Q: What surface of the RQC P-site tRNA stabilizing factor does this nanobody cover?

The target sequence is MRLDKWLKVSRLIKRRTVANEACDNARVTANGRPVKASYDVKAGDVLELRFGERTVKVEVLSVAEHVGKAGAPALYKELL

The starting nanobody is QVKLEESGGGSVQAGGSLRLSCAASGHSISSAIVGWFRQVPGKEREGVARIADGGSDTWYADSVRDRFTISQDNAKNTVYLQMNSLKLEDTAIYYCTLEPEDQEFSFPEDYVWGQGTQVTVSS

Structure prediction before any mutation:
């Protein structure tokens, strides 16, 4: 699944255009490497998202496409 | 300011039932994602159940599916967690959470959190 789509489906970044821009501005890394919006996200990937001075780290648990708002956070696990 | 007031916790024998309530003020639950997390001391917190889209979208953790039911009363701005067939492993502090739908970035750390209510299941 494309990274920009997965960020939207997981609701980590709710608008796909915002998710795409974050990737294009190198604000997202996968497994320590900056990645583009087209990166193929897999279960087990460790993503870091940078928003200003804040960095958020998650492990991808699932890449399911059909997830409601209530279930979206189950697609990932927060990492410290 | 958004506030959450949890109630309904307590002690119960295994196989028993409890109903948790979460009354929200300062935000409508019908335009939010509301849910329950639980935490056992010494372990990471885990999501239990969530409700969204005015009650039409629900999610349950596999460990509670078919035993717990999340519901809401929009007129009272209150979310409920009906907990049936309780097990020893359900013993935890239960937290109500609210995520406003209009936020661009959504992380559990950024939700509104209640103060928690203890649920204790004994044999």
């Amino acid at each position: 699944m494309r990274l920009d789509k997965w960020l939207k489906v997981s609701r980590l970044i709710k608008r796909r255009t915002v998710a795409n821009e974050a990737c294009d501005n190198a604000r997202v890394t996968a497994n320590g490497r900056p990645v583009k919006a087209s990166y193929d996200v897999k279960a087990g990937d460790v993503l870091e998202l940078r928003f200003g001075e804040r960095t958020v780290k998650v492990e991808v648990l699932s890449v399911a496409e059909h997830v409601g708002k209530a279930g979206a956070p189950a697609l990932y696990k927060e990492l410290l | 300011q958004v506030k959450l007031e949890e109630s309904g916790g307590g002690s119960v024998q295994a196989g028993g039932s409890l109903r948790l309530s979460c009354a929200a003020s300062g935000h409508s639950i019908s335009s939010a994602i509301v849910g329950w997390f639980r935490q056992v001391p010494g372990k990471e917190r885990e999501g239990v159940a969530r409700i969204a889209d005015g009650g039409s979208d629900t999610w349950y953790a596999d460990s509670v599916r078919d035993r717990f039911t999340i519901s809401q009363d929009n007129a009272k701005n209150t979310v409920y967690l009906q907990m049936n067939s309780l097990k020893l492993e359900d013993t935890a502090i239960y937290y109500c959470t609210l995520e406003p739908e209009d936020q661009e970035f959504s992380f559990p750390e950024d939700y509104v959190w209640g103060q928690g209510t203890q649920v204790t299941v004994s044999s």

A: Its CDR3 runs along the target's basic loop, R11 to R15, and over strands bearing F51, R54, V56 and E78. CDR2 and one CDR1 residue cover the helix around the target's K69 and A70. Numbering is sequential along each chain, not by an antibody scheme. All structures and outcomes here are computed, and none comes from an experiment.

Q: What happens with D53->G in CDR2 and S106->Y in CDR3?

A: The variant is predicted to bind more weakly. Glycine gives up the salt bridge to the target's K69, while tyrosine only keeps serine's backbone hydrogen bond to L12. The lost charge pair may be responsible, but neither swap is isolated.

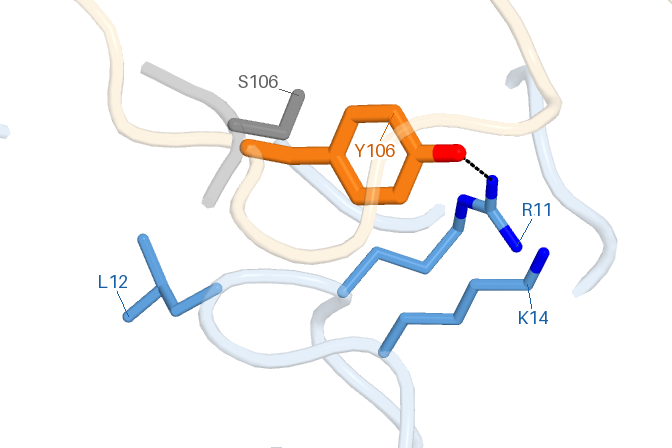
S106->Y is shown near the target's R11, L12 and K14, with the old side chain gray, the new one orange and target residues blue. Only one of the repeated predictions is pictured each time, with dashes for its possible hydrogen bonds; the text goes by what most predictions agree on, which may be fewer bonds.

Q: And W59->D in CDR2 with E104->V in CDR3?

A: Computed binding drops sharply, and no reliable complex emerges. Tryptophan covers the target's A70, G71 and A74, while glutamate pairs with R15 and hydrogen-bonds to the loop backbone. Neither replacement has the chemistry to do the same job.

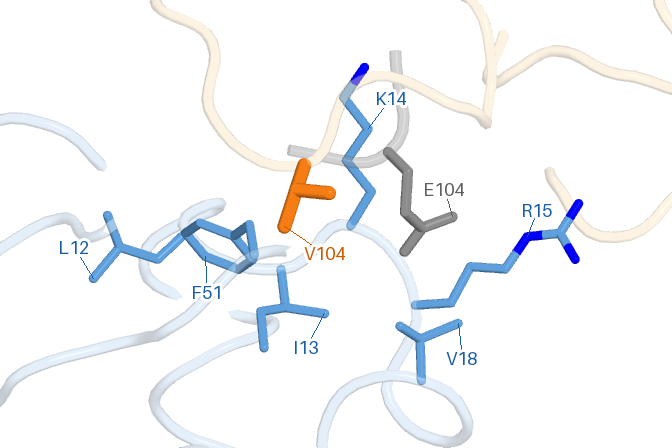
E104->V is shown near the target's K14, R15 and V18.

Q: What about E101->D and E104->P, both in CDR3?

A: Computed binding is essentially unchanged. Proline keeps the backbone bond to the target's K14 but loses the R15 salt bridge. Aspartate pairs with the target's R11 as well as K69, which may compensate. The starting design remains the parent sequence.

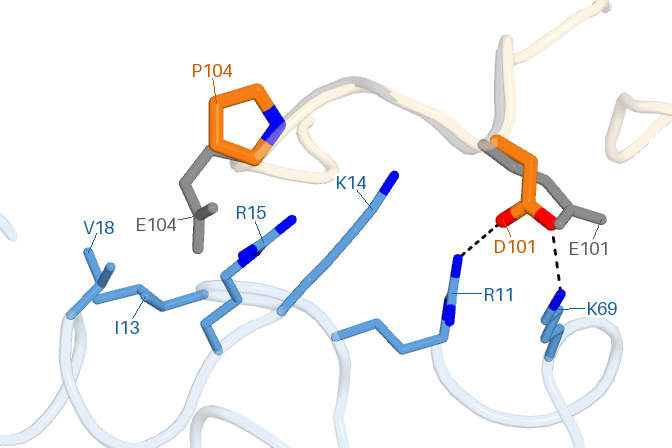
E101->D and E104->P are shown near the target's R11, K14, R15 and K69.

Q: Suppose E101->D comes with S106->T and F107->Y in the same loop?

A: The calculation favors this variant, which becomes the parent sequence. Threonine adds a hydrogen bond to the target's R11 backbone and rests against K14. Tyrosine leaves L12, lies across V56, V58, Y76 and E78, and hydrogen-bonds to the K57 backbone. Aspartate only grazes K14 here. The credit cannot be divided among the swaps.

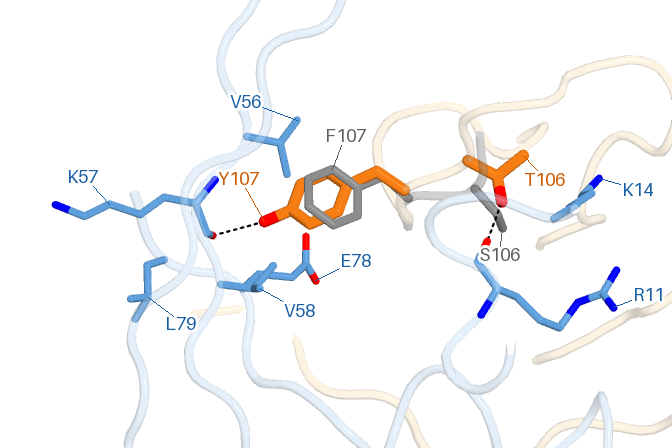
F107->Y and S106->T are shown near the target's R11, K14, V56, K57 and E78.

Q: How do Q103->R and Y107->F in CDR3 fare?

A: Computed binding goes down. Arginine keeps the backbone bond to the target's K14 but brings positive charge toward a basic loop. Phenylalanine loses the K57 hydrogen bond and shifts toward L12, F51 and R54. Either could contribute.

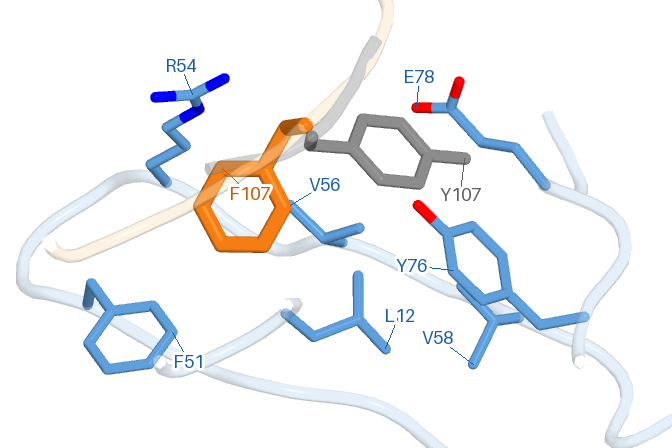
Y107->F is shown near the target's L12, F51, R54 and V56.

Q: What does E104->P do alone?

A: It is disfavored by the calculation. The backbone bond to the target's K14 survives, but the R15 salt bridge, the other hydrogen bonds and the contact with V18 disappear. The binder's D101 gains salt bridges, yet these apparently cannot replace glutamate's contribution.

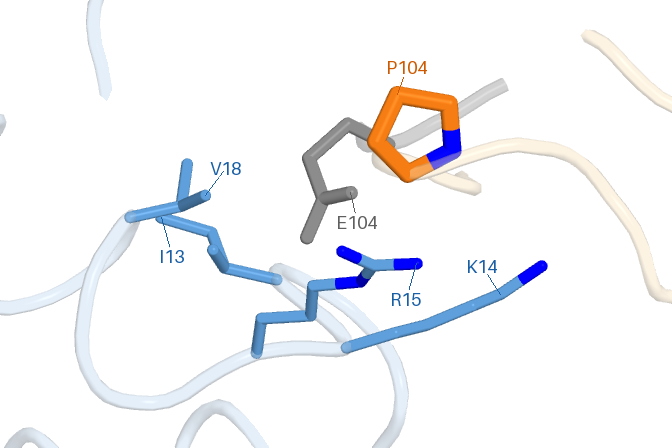
E104->P is shown near the target's K14, R15 and V18.

Q: What comes of A52->P in CDR2 with T106->R in CDR3?

A: The pair is predicted to bind much more weakly. Proline makes closer contact than alanine with the target's K69 and A70, but arginine sits beside the like-charged R11, and several binder residues lose their links to K14. Repulsion at the basic loop is a plausible cause.

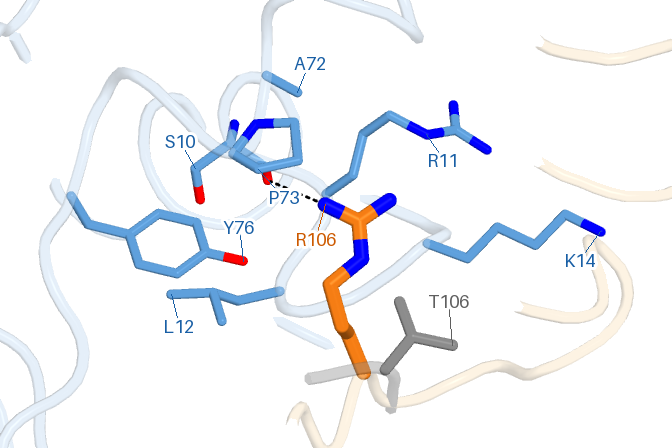
T106->R is shown near the target's R11, L12 and K14.

Q: And E99->D in CDR3?

A: Computed binding goes up, and the swap is carried forward. The shorter acid surrenders glutamate's salt bridges to the target's R11 and K14, but the binder's D101 now pairs with R11, K14 and K69. Shortening one side chain seems to let its neighbor take a better position.

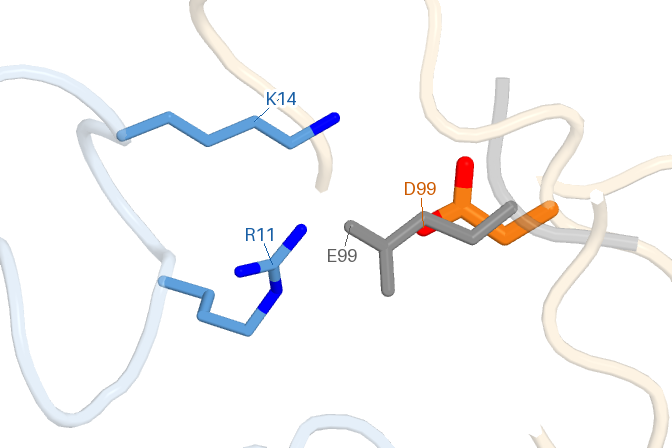
E99->D is shown near the target's R11 and K14.

Q: What about E109->S and D110->V, late in CDR3?

A: This variant is predicted to bind more tightly and becomes the parent sequence. Both salt bridges to the target's R54 go, and valine hardly reaches it. Serine, however, hydrogen-bonds to the target's E78, and the binder's framework R45 settles against L80. Removing negative charge near E78 may let this edge close up.

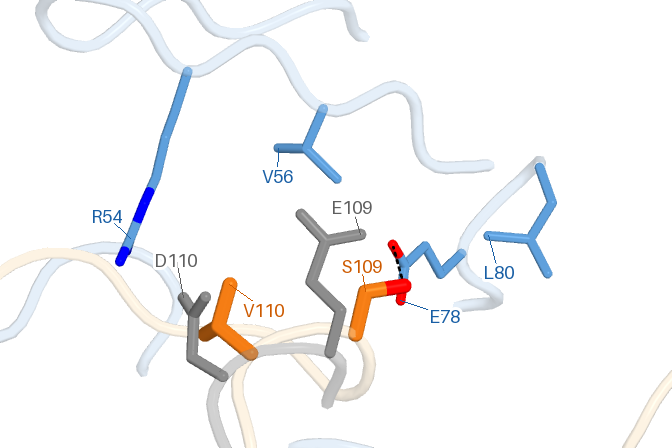
E109->S and D110->V are shown near the target's R54, E78 and L80.

Q: What does D57->T do in CDR2?

A: Computed binding holds about level, and the swap is not kept. Aspartate hydrogen-bonds to the backbone of the target's K69 and A70, whereas threonine merely brushes A70. The contacts do not explain why that loss costs so little.

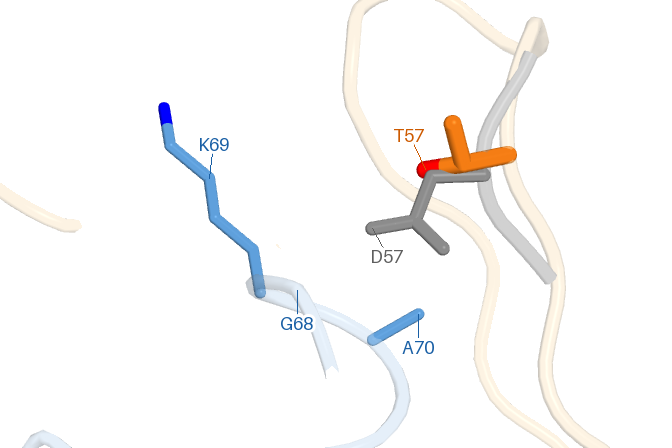
D57->T is shown near the target's G68, K69 and A70.

Q: And T58->E in CDR2 with D101->E and S109->K in CDR3?

A: The calculation strongly disfavors them. Position 58 stays peripheral. The longer acid at 101 keeps the target's R11 and K69 but misses K14, and lysine loses serine's bonds to E78. The binder's R45 also leaves E78 and L80, so the damage may be shared between sites.

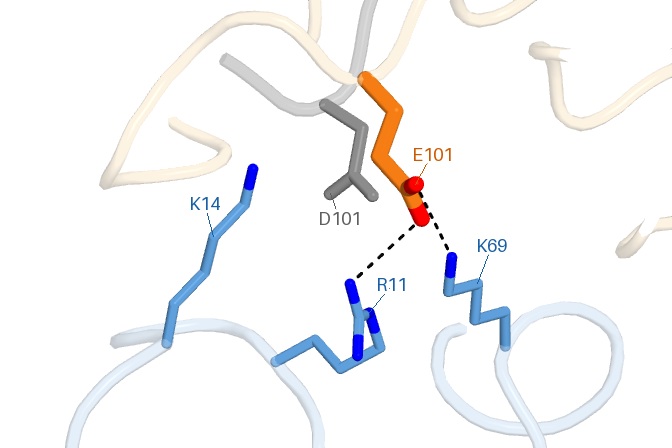
D101->E is shown near the target's R11, K14 and K69.

Q: How about R50->N in CDR2 and P108->R in CDR3?

A: Predicted binding is far weaker. Asparagine keeps the hydrogen bond to the target's A70 backbone but no longer reaches P73. Arginine at 108 stays against E78 without forming a salt bridge and loses proline's contact with Y76. The binder's R45 detaches too, suggesting a poorer fit along the strand.

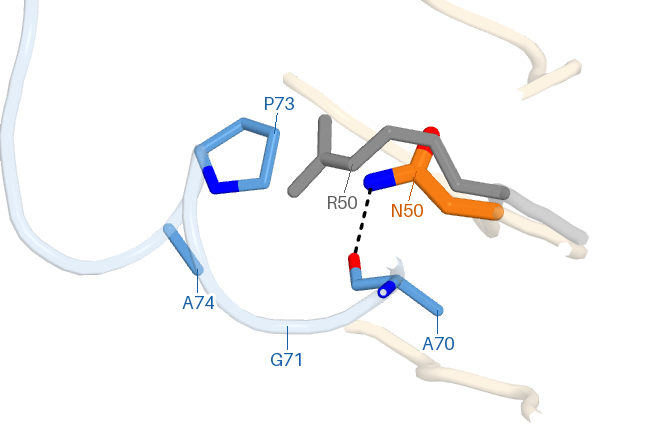
R50->N is shown near the target's A70 and P73.

Q: What happens with F105->E in CDR3?

A: Computed binding falls steeply. Phenylalanine nestles among the target's I13, L49, F51 and V56, while glutamate abandons them and lies against R15. A charged group is costly to bury, so this hydrophobic patch probably needs a nonpolar occupant.

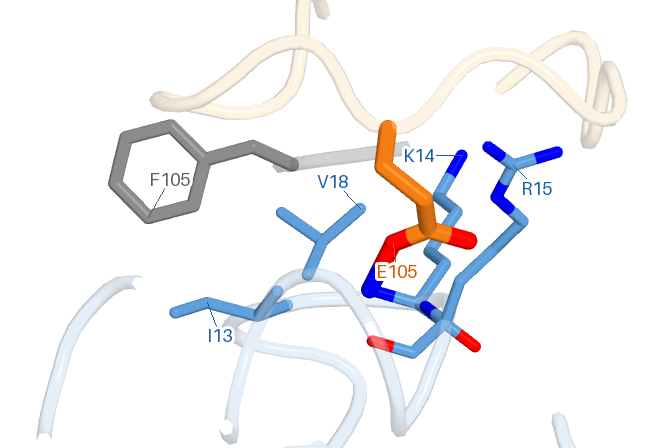
F105->E is shown near the target's I13, K14 and R15, with the old binder laid onto the new pose.

Q: And Y107->F by itself?

A: The calculation shows little difference, so tyrosine stays. Both rings lie against the target's V56, with phenylalanine touching R54 instead of E78. The hydroxyl seems dispensable in this parent sequence. That casts suspicion on Q103->R in the earlier pairing, although the background has since changed.

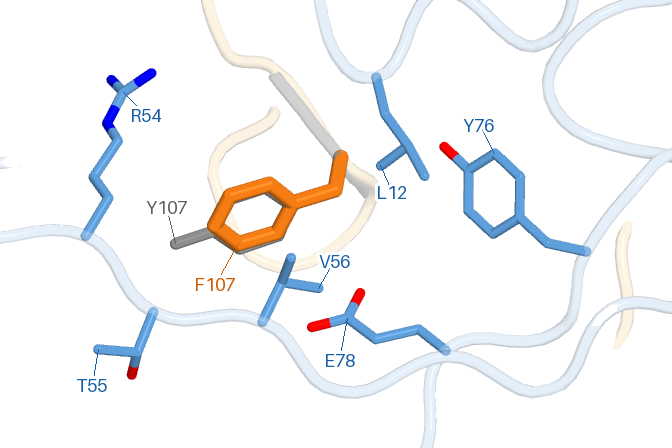
Y107->F is shown near the target's R54, V56 and E78.

Q: What about D57->S in CDR2 with E104->Y and P108->I in CDR3?

A: The variant is heavily disfavored by the calculation, and the binder shifts position. Serine preserves the hydrogen bonds to the target's K69 and A70. Tyrosine loses all of glutamate's lasting contacts, and isoleucine moves from Y76 and E78 to F51. The CDR3 swaps look the likelier cause.

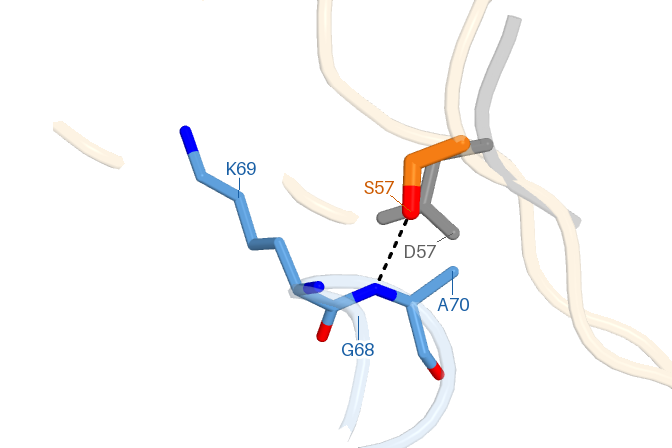
D57->S is shown near the target's G68, K69 and A70.

Q: And I33->F in CDR1 with D101->A and Y107->L in CDR3?

A: These are predicted to bind much more weakly. Position 33 trades the target's K69 for A70 and P73, and leucine still touches V56 and E78. Alanine cannot form aspartate's salt bridges to R11, K14 and K69, the most evident loss, though it is not isolated.

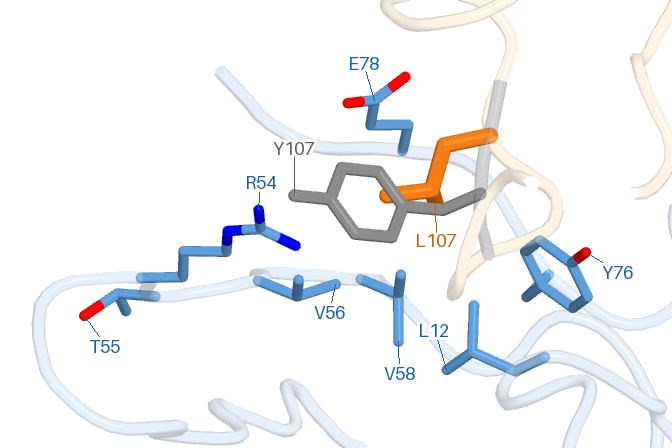
Y107->L is shown near the target's L12, V56 and E78.

Q: What comes of R50->W and A52->R in CDR2 with V110->Q in CDR3?

A: Computed binding goes down a long way, with no dependable placement of the binder. Tryptophan replaces the arginine that hydrogen-bonds to the target's A70, and position 52 gains bulk and positive charge near K69. Crowding or repulsion is possible, while position 110 has little contact to lose.

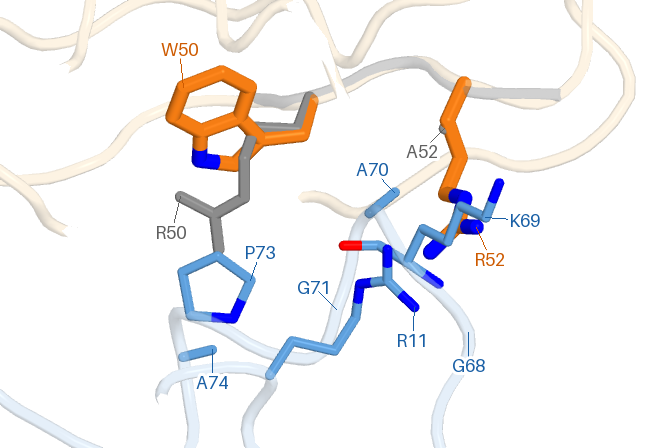
R50->W and A52->R are shown near the target's K69, A70 and P73, with the variant laid onto the parent sequence's pose.

Q: How do D101->Q and V110->D in CDR3 fare?

A: The calculation disfavors them. Neutral glutamine offers only a hydrogen bond to the target's R11 in place of the salt bridges. Aspartate at 110 regains its pairing with R54, but the binder's R45 loses E78 and L80. The restored pair apparently does not cover these losses.

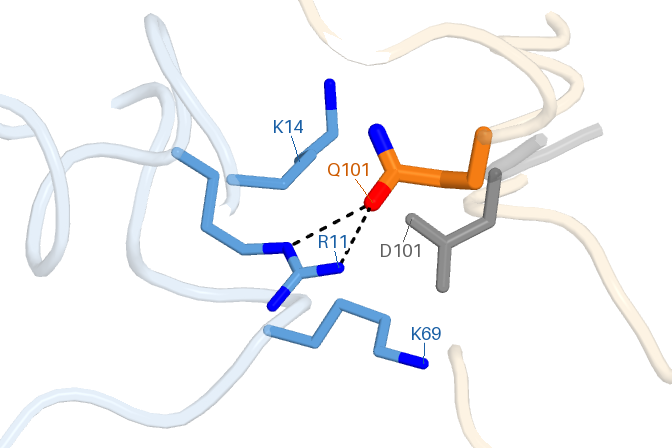
D101->Q is shown near the target's R11, K14 and K69.

Q: And R50->D alone in CDR2?

A: Predicted binding is greatly weakened, and the complex cannot be placed with confidence. Arginine donates a hydrogen bond to the target's A70 backbone and stretches across to P73. Aspartate is too short for that reach and ordinarily accepts hydrogen bonds, which may explain the result.

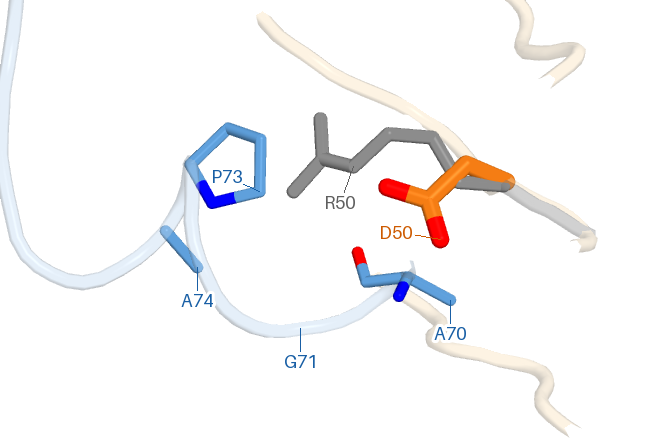
R50->D is shown near the target's A70 and P73.

Q: Which design comes out best overall?

A: It carries E99->D, E101->D, S106->T, F107->Y, E109->S and D110->V, and is predicted to bind much more tightly than the start, with a confidently modelled interface.

Its sequence is QVKLEESGGGSVQAGGSLRLSCAASGHSISSAIVGWFRQVPGKEREGVARIADGGSDTWYADSVRDRFTISQDNAKNTVYLQMNSLKLEDTAIYYCTLDPDDQEFTYPSVYVWGQGTQVTVSS

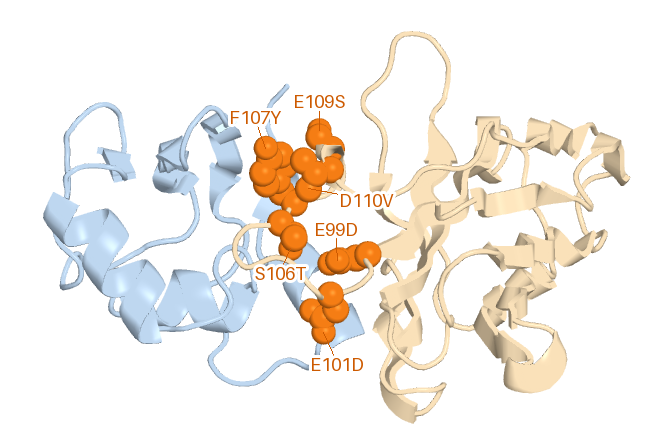
The whole final complex is shown with the target pale blue, the binder pale orange and side chains that differ from the start as orange spheres.

Q: What does this target want from a binder?

A: The predictions favor well-placed acids at its basic loop: the binder's D101 among the target's R11, K14 and K69, and E104 against R15, with the shorter aspartate at 99. They favor phenylalanine at 105 in the hydrophobic patch, and either tyrosine or phenylalanine at 107 over the target's V56. At the target's helix, the binder's R50 appears important, while position 57 tolerates threonine.

With less certainty, because these positions change only in combinations, the predictions favor keeping the binder's D53, W59 and P108, threonine at 106, and neutral serine and valine at 109 and 110. They argue against an acid at 50 or 105, removing the acid at 101 or 104, and probably adding positive charge beside the basic loop.